Client: The target is a STAS/SEC14 domain-containing protein from Acidobacteriota: MNKDRPYIIKLENREKYLYALVSGKTLTSEIAKMYWDEIAEMCCTLKKSKIMIEKDFVKSVSPPEMLEMGVYLGKILSGKKIAFLDQYKNESINELGKVIARNKGVIMRIFKNTEDAEKWLIGG

The starting design is a 90-residue minibinder: GILERFLAEIDRFLRTEAIKRSPKTRLVVLFVKENLQKASAKSAALKAEAERTGSPSDWSEYRDFFSETVSSMEALPSILRAEIARLERQ

Predicted structure:
């Protein structure tokens, strides 16, 4: 398994969902597409429809890049349930991403802690 | 109401010179506008259905949808405003 990535990703196969922690310095739309591709492939392999993702990037993308990312997410993960957390204060740009992704058929919510995210993701 | 205020602010963004020069950012602003218009229409439809049925569950669906829409639309103007300011510095 070759791991020459411009980011660090940790995937955990949990009983009811796929957990992902992605880390790096500055997020770009190219980096995001790469790790979302890894997540989508693992969801297919493990037959998961639910994802918890924690993002650990100090700087997020611009609004045009977020539009591109959200449209892409709809192509590869439409119908999936995604609990989203960010380790930094990127609330407004993440909200834009959520709005785009939801428009494209992704069931997404943003949480401040993993306990609430898990409760929602498992069905409450 | 609050949805009309957000639409008016978005229309002001579309008139800025920075947006006229920036096609990719303009698409983001237009996407947000379209999404807000669709959310407004869905909100009205959910309200009308709740009024027609009188069902507590239909009223709950309307209120939940409206609340989520307002929450999202309170966050988006700040990110759009910041991006326009960034473009104006170019």
């Amino acid at each position: 398994m070759n791991k020459d990535r411009p980011y660090i990703i940790k995937l955990e196969n949990r009983e009811k969902y796929l957990y992902a922690l992605v880390s790096g310095k500055t997020l770009t739309s190219e980096i995001a597409k790469m790790y979302w591709d890894e997540i989508a492939e693992m969801c297919c392999t493990l037959k998961k429809s639910k994802i918890m993702i924690e993002k650990d990037f100090v700087k997020s993308v611009s609004p045009p890049e977020m539009l591109e990312m959200g449209v892409y997410l709809g192509k590869i993960l439409s119908g999936k349930k995604i609990a989203f957390l960010d380790q930094y204060k990127n609330e407004s740009i993440n909200e834009l991403g959520k709005v785009i992704a939801r428009n494209k058929g992704v069931i997404m919510r943003i949480f401040k802690n993993t306990e609430d995210a898990e409760k929602w993701l498992i069905g409450g | 109401g609050i949805l009309e205020r957000f639409l008016a602010e978005i229309d002001r963004f579309l008139r800025t010179e920075a947006i006229k020069r920036s096609p990719k950012t303009r698409l983001v602003v237009l996407f947000v506008k379209e999404n807000l218009q669709k959310a407004s229409a869905k909100s009205a439809a959910l309200k009308a259905e709740a009024e027609r049925t009188g069902s507590p569950s239909d009223w709950s669906e309307y209120r939940d949808f409206f609340s989520e829409t307002v929450s999202s639309m309170e966050a988006l103007p700040s990110i759009l405003r910041a991006e326009i300011a960034r473009l104006e510095r170019q």

How does it sit?

Consultant: Its third and fourth helices lie against a helical patch. Binder Val28 nestles among the target's Pro63, Pro64, Leu67 and Leu96, while the fourth helix runs along target Ser92 and Glu95. All structures and outcomes here come from computation, not experiment.

Client: What about glycine in place of Leu27 and valine in place of Glu68?

Consultant: Leu27 grazes target Leu67; Glu68 pairs with target Lys98, near Glu95. By the model, this variant is far less likely to bind. Neither new residue holds a contact, and the binder sits differently. A weakened helix or the lost salt bridge could be responsible.

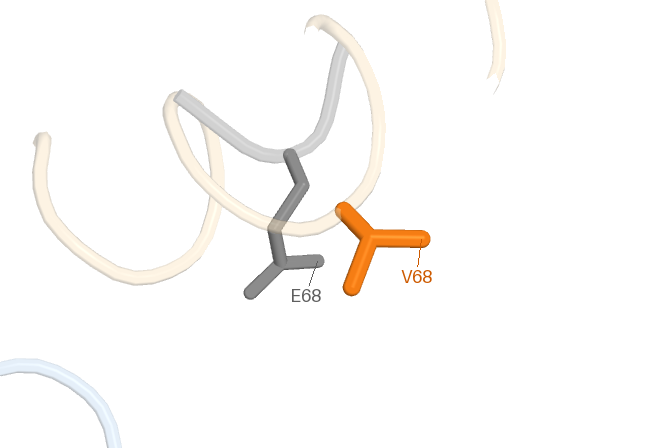
Valine in place of Glu68, old binder overlaid on the new pose: old side chains are gray, new ones orange, and target residues, none close enough here, blue. Dashes in these pictures mark polar contacts in a single prediction; the text goes by what most predictions agree on, which may be fewer bonds.

Client: Tryptophan in place of Phe31 and glutamine in place of Ala75?

Consultant: Phe31 touches target Leu67, Ile100 and Asn103; Ala75 meets target Ser92 and Glu95. Predicted binding is far less likely, and no reliable arrangement emerges. Either larger side chain may crowd the interface.

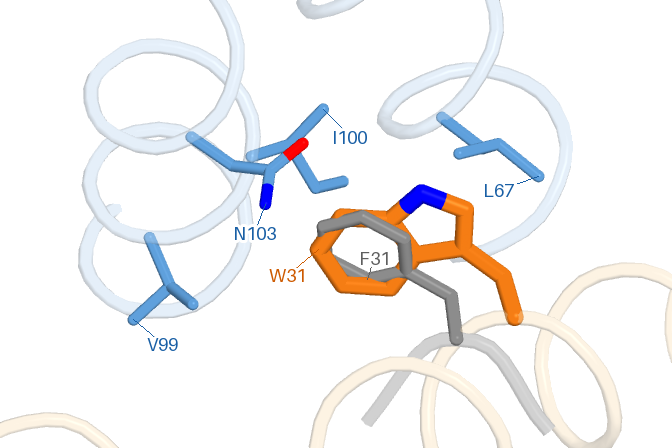
Tryptophan in place of Phe31, with target Leu67, Val99, Ile100 and Asn103.

Client: Tyrosine in place of Asn35 and lysine in place of Ser78?

Consultant: Asn35 rests on target Val99, and Ser78 hydrogen-bonds to target Ser92. The model finds this more likely to bind, so it becomes the reference, the design that later swaps build on and are compared with. Lys78 has no lasting contact; Tyr35 stays on Val99, perhaps covering it better.

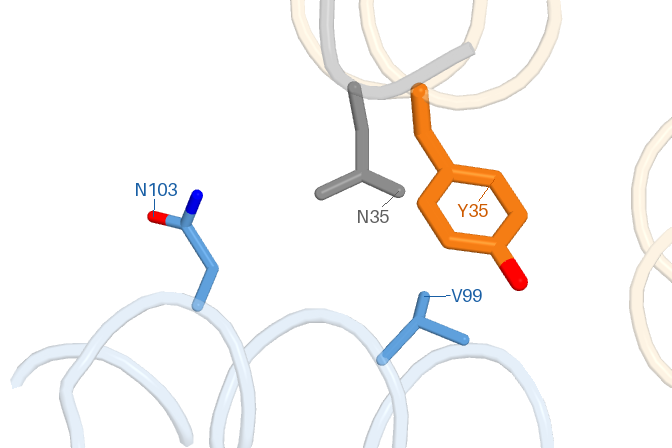
Tyrosine in place of Asn35, with target Val99 and Asn103.

Client: Alanine in place of Glu4 and arginine in place of Glu74?

Consultant: Neither glutamate engages the target. Binding is predicted to be about as likely, and the reference stays. The replacements also lie outside the interface.

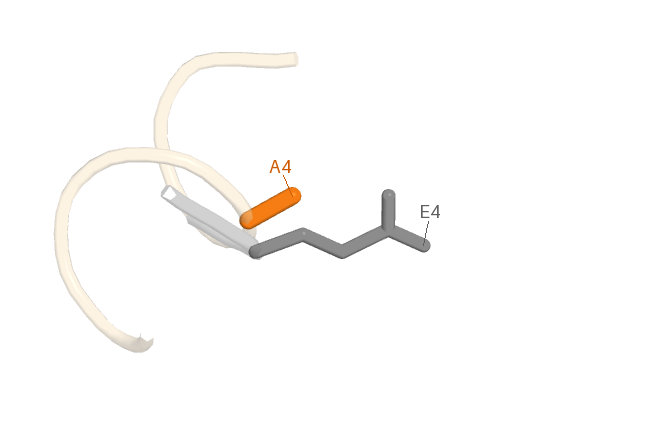
Alanine in place of Glu4, with no target residue nearby.

Client: Phenylalanine in place of Leu27 and glutamine in place of Glu68?

Consultant: Leu27 brushes target Leu67, and Glu68 now only skims target Lys98 and Arg102. This is less likely to bind, by the model. Phe27 finds no steady partner, and Gln68 hydrogen-bonds to Arg102. Losing negative charge beside basic residues may hurt.

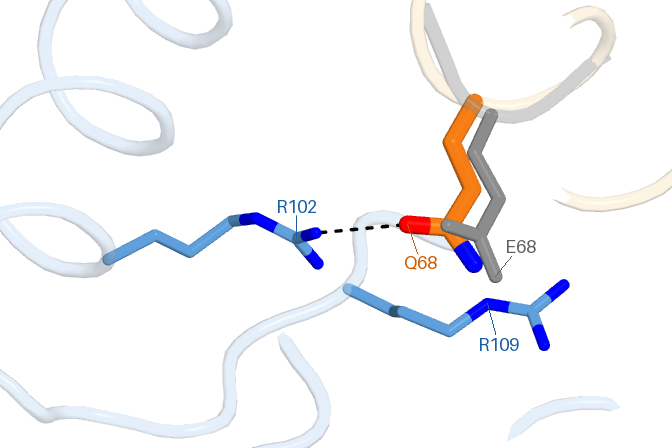
Glutamine in place of Glu68, with target Arg102 and Arg109.

Client: Glycine in place of Val28, aspartate in place of both Glu68 and Ser72, and leucine in place of Glu83?

Consultant: Besides the Val28 and Glu68 contacts, this involves Ser72's hydrogen bond to target Glu95 and Glu83's contact with target Pro63. The model makes binding far less likely, with no dependable pose. Glycine probably strips away hydrophobic packing, and Asp72 may repel Glu95.

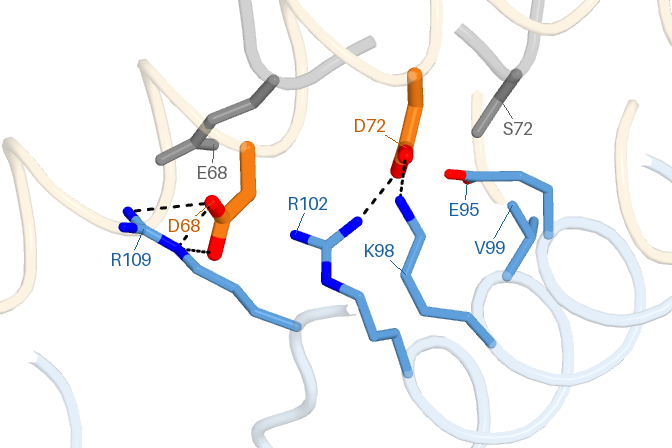
Aspartate in place of Ser72 and Glu68, with target Glu95, Lys98 and Arg102.

Client: Methionine in place of Phe13, aspartate in place of both Thr25 and Glu68, and valine in place of Leu76?

Consultant: Phe13 is off the interface, Thr25 grazes target Pro64, Glu68 skims the basic pair, and Leu76 covers target Leu96 and Val99. Computed as more likely to bind, this becomes the reference. Met13 stays clear, Asp25 leans on Pro64, and Val76 meets target Glu95 and Leu96. Asp68 forms salt bridges with target Lys98 and Arg102, a plausible benefit, though no swap is isolated.

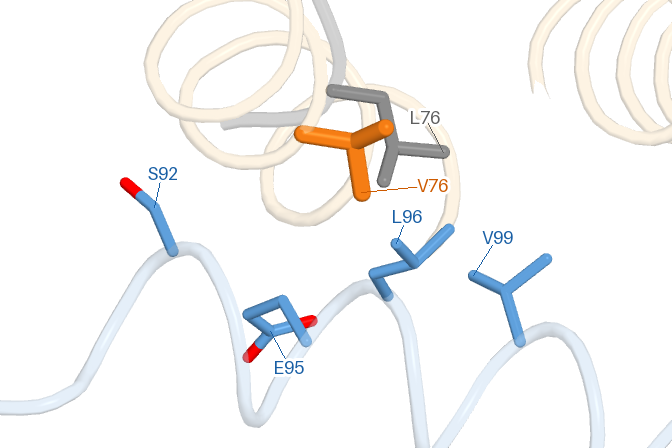
Valine in place of Leu76, with target Glu95, Leu96 and Val99.

Client: Methionine in place of Val28, leucine in place of Tyr35, glutamine in place of Asp68 and tyrosine in place of Glu83?

Consultant: The originals touch the target's proline patch, Val99, basic pair and Pro63, respectively. Binding becomes far less likely in the model. Met28 loses target Leu96, Leu35 moves to target Ile100 and Asn103, Gln68 gives up the salt bridges, and Tyr83 adds target Pro64. Extra bulk may displace the helices.

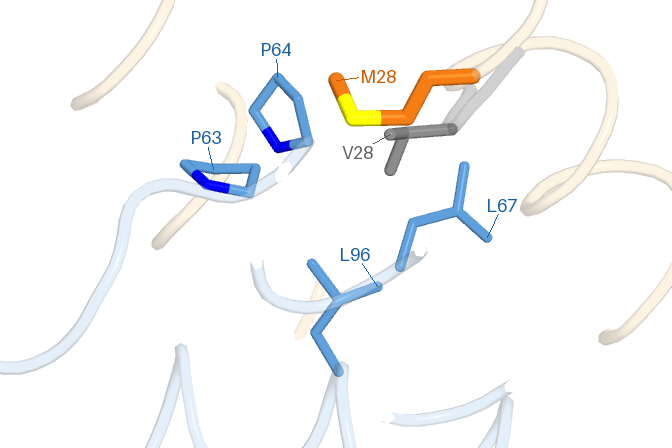
Methionine in place of Val28, with target Pro63, Pro64, Leu67 and Leu96.

Client: Leucine in place of both Phe31 and Ile79?

Consultant: Phe31 spans target Leu67, Val99, Ile100 and Asn103; Ile79 sits on target Ser92 and Ile93. The variant is predicted less likely to bind. Leu31 loses Leu67, while Leu79 adds target Pro63 and Leu96, so shape may matter more than added contact.

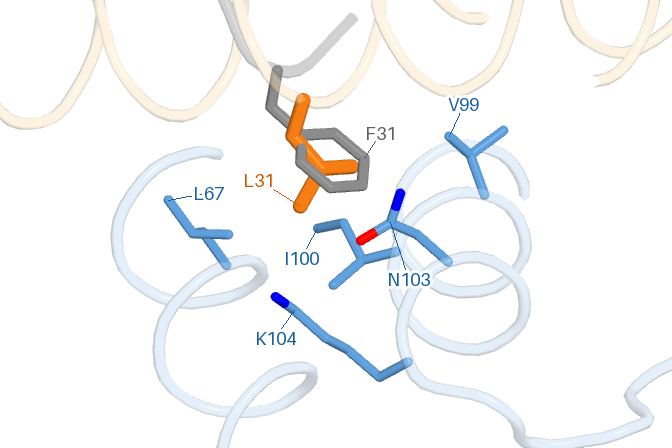
Leucine in place of Phe31, with target Leu67, Val99, Ile100 and Asn103.

Client: Glutamate in place of Asp11 and alanine in place of Ser43?

Consultant: Both originals lie off the interface. The modelled chance of binding is essentially unchanged, and neither replacement engages the target. The reference stands.

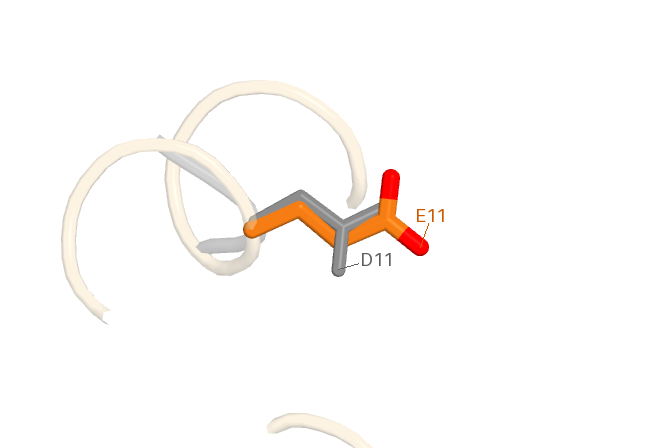
Glutamate in place of Asp11, with no target residue nearby.

Client: Isoleucine in place of Tyr35, threonine in place of Lys38, tyrosine in place of Ala75 and tryptophan in place of Val76?

Consultant: On the target, Tyr35 touches Val99, Lys38 grazes Asn103, and the others cover Ser92, Glu95 and Leu96. By the model, binding is far less likely. Ile35 adds Asn103, Thr38 loses contact, Tyr75 reaches target Glu91, and Trp76 keeps only Leu96. Binder Val28 loses Leu96, suggesting the large rings wedge the surfaces apart.

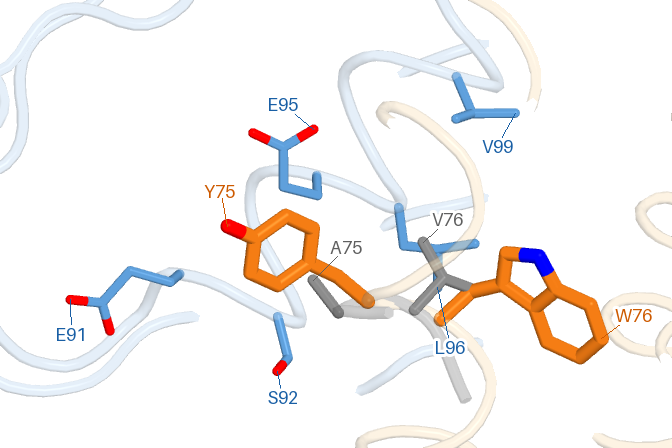
Tyrosine in place of Ala75 and tryptophan in place of Val76, with target Glu91, Ser92, Glu95 and Leu96.

Client: Tyrosine in place of Leu27, arginine in place of Ala75, tryptophan in place of Ile79 and proline in place of Glu83?

Consultant: Leu27 brushes target Leu67, Ala75 and Ile79 flank target Ser92, and Glu83 touches target Pro63. This is far less likely to bind, the model says. Tyr27 settles on Leu67 and Arg75 pairs with target Glu95, but Trp79 loses target Ile93 and Pro83 loses contact. Crowding or a proline-distorted helix could outweigh the gains.

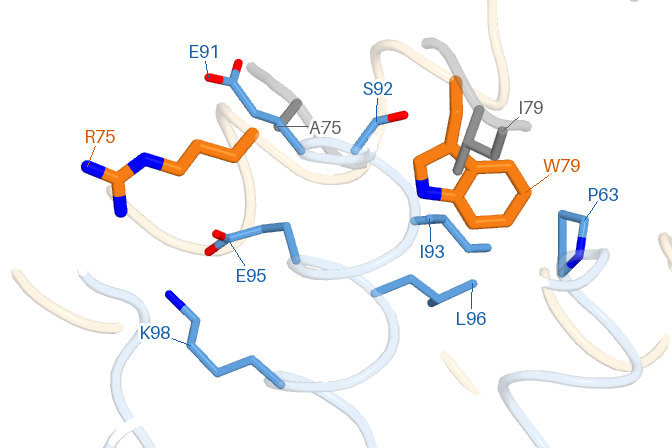
Tryptophan in place of Ile79 and arginine in place of Ala75, with target Pro63, Ser92, Ile93 and Glu95.

Client: Glutamate in place of Asp25 and leucine in place of Phe31?

Consultant: Asp25 touches target Pro64, and Phe31 reaches from target Leu67 to Asn103. Predicted binding is about as likely, so the reference holds. Glu25 keeps Pro64, and Leu31 drops only Leu67. That points to Leu79 as the earlier liability.

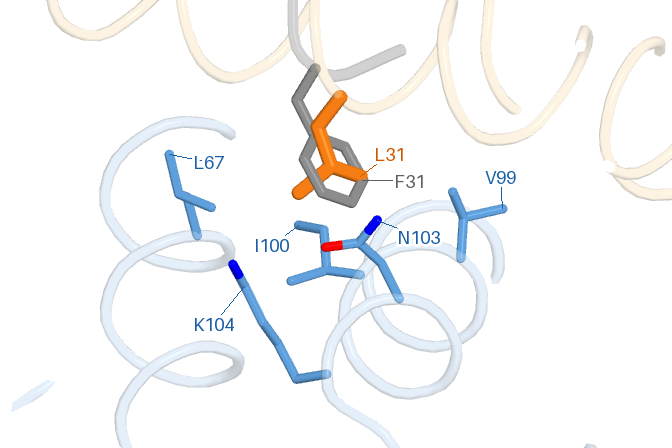
Leucine in place of Phe31, with target Leu67, Val99, Ile100 and Asn103.

Client: Leucine in place of both Val76 and Pro77?

Consultant: Val76 touches target Glu95 and Leu96; Pro77 has no target partner. The model rates this more likely to bind, making it the reference. Leu76 regains target Val99, although binder Asp68's salt bridges disappear. Leu77 makes no steady contact, but removing proline may stabilize the helix.

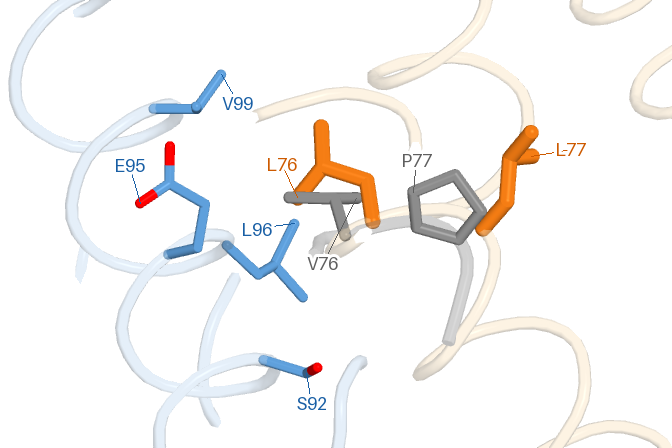
Leucine in place of Val76 and Pro77, with target Glu95, Leu96 and Val99.

Client: Isoleucine in place of Val28 and phenylalanine in place of Ala75?

Consultant: Val28 occupies its hydrophobic patch, and Ala75 lies against target Ser92 and Glu95. Binding is less likely, by the model. Ile28 keeps the same partners and Phe75 reaches target Glu91, but binder Ile79 loses target Ile93. Added bulk may disturb neighboring packing.

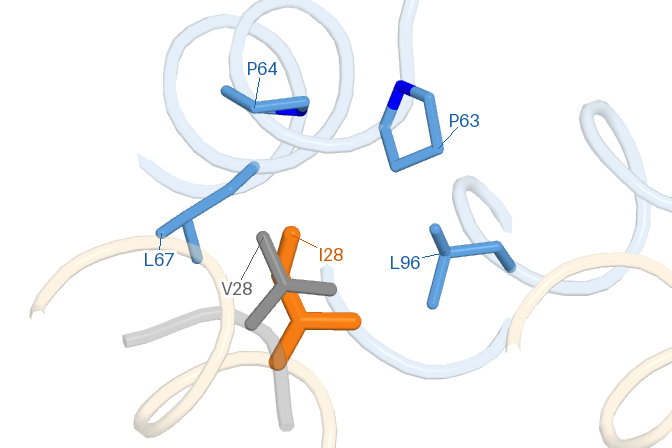
Isoleucine in place of Val28, with target Pro63, Pro64, Leu67 and Leu96.

Client: Leucine in place of Phe31 and isoleucine in place of Ser72?

Consultant: Phe31 covers target Val99, Ile100 and Asn103; Ser72 hydrogen-bonds to target Glu95. The variant is computed to be far less likely to bind and has no trustworthy pose. Since Leu31 is tolerated in an earlier variant, suspicion falls on Ile72, which is bulkier and lacks the hydroxyl.

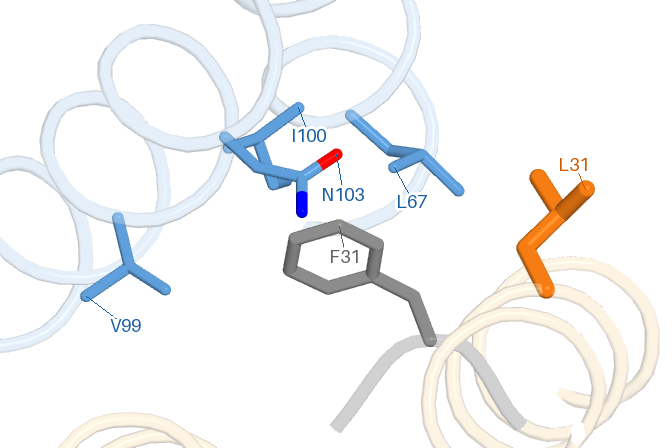
Leucine in place of Phe31, with target Leu67, Val99, Ile100 and Asn103.

Client: Arginine in place of both Lys24 and Ser72, threonine in place of Leu76 and asparagine in place of Ile79?

Consultant: Lys24 touches target Pro64; the others line the target helix from Ser92 to Val99. The model finds binding far less likely and cannot place the binder reliably. Polar residues probably suit the hydrophobic contacts poorly, and Arg72 may not fit.

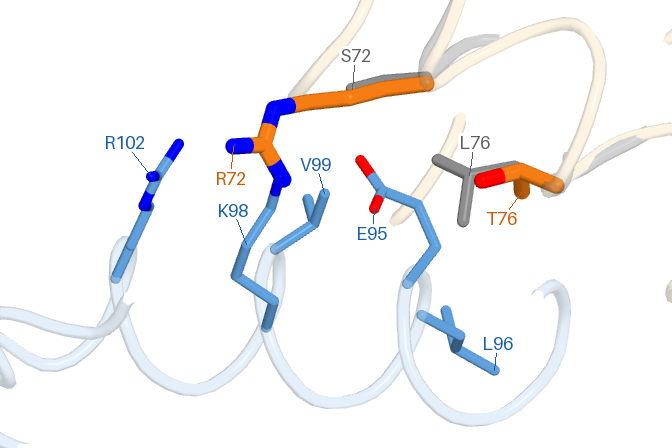
Arginine in place of Ser72 and threonine in place of Leu76, overlaid on the earlier pose, with target Glu95, Leu96 and Val99.

Client: Glutamate in place of Asp25 and aspartate in place of binder Arg63?

Consultant: Asp25 rests on target Pro64, while Arg63 is off the interface. Modelled binding is about as likely, leaving the reference unchanged. Glu25 keeps that contact and Asp63 gains none, so either acid seems acceptable at 25.

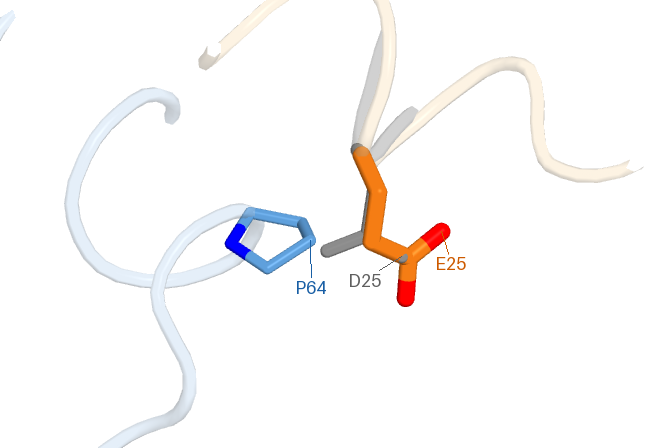
Glutamate in place of Asp25, with target Pro64.

Client: Tyrosine in place of Val28 and histidine in place of Ala75?

Consultant: Val28 contacts target Pro63, Pro64, Leu67 and Leu96; Ala75 contacts target Ser92 and Glu95. This is far less likely to bind, by the model. His75 hydrogen-bonds to Ser92 and binder Asp68's salt bridges return, but Tyr28 loses Pro64 and Leu67, probably because its ring is too large.

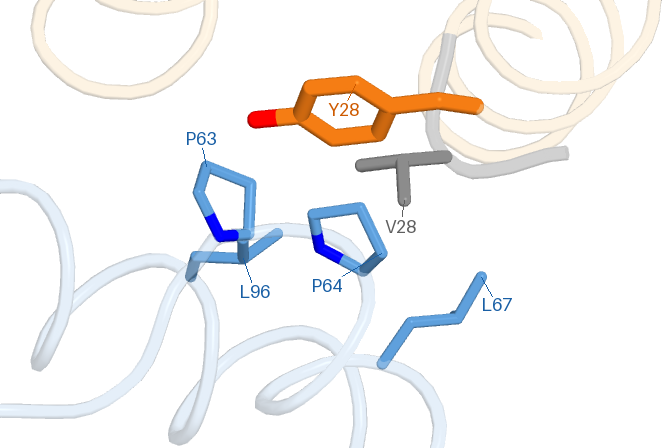
Tyrosine in place of Val28, with target Pro63, Pro64, Leu67 and Leu96.

Client: Which design is best overall?

Consultant: The reference carrying Met13, Asp25, Tyr35, Asp68, Leu77 and Lys78, with Leu76 restored: GILERFLAEIDRMLRTEAIKRSPKDRLVVLFVKEYLQKASAKSAALKAEAERTGSPSDWSEYRDFFSDTVSSMEALLKILRAEIARLERQ

It is predicted far more likely to bind than the start, with a confidently modelled interface.

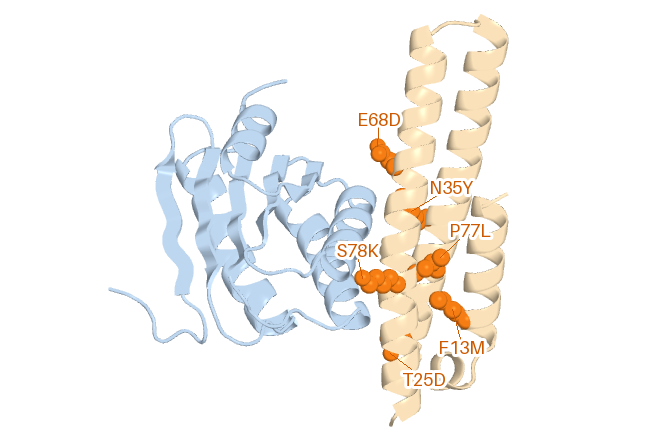
The final complex, target pale blue and binder pale orange, with side chains that differ from the start as orange spheres.

Client: What does this target want from a binder?

Consultant: The predictions favor closely fitted hydrophobic side chains: compact Val28 against the target's prolines and leucines, Phe31 or leucine over target Ile100, Tyr35 on target Val99, Leu76 across target Leu96 and Val99, and Ile79 on target Ile93. Beside target Glu95, they favor small residues: hydrogen-bonding Ser72 and Ala75. Binder Lys24, an acid at 25 and Glu83 border the target's prolines. An acid at 68 and a fourth helix without proline may help, though salt bridges appear dispensable.

They disfavor glycine in the third helix, extra bulk at 28, 72 or 75, and polar residues at 76 and 79. Because the swaps come in groups, each of these preferences remains an inference.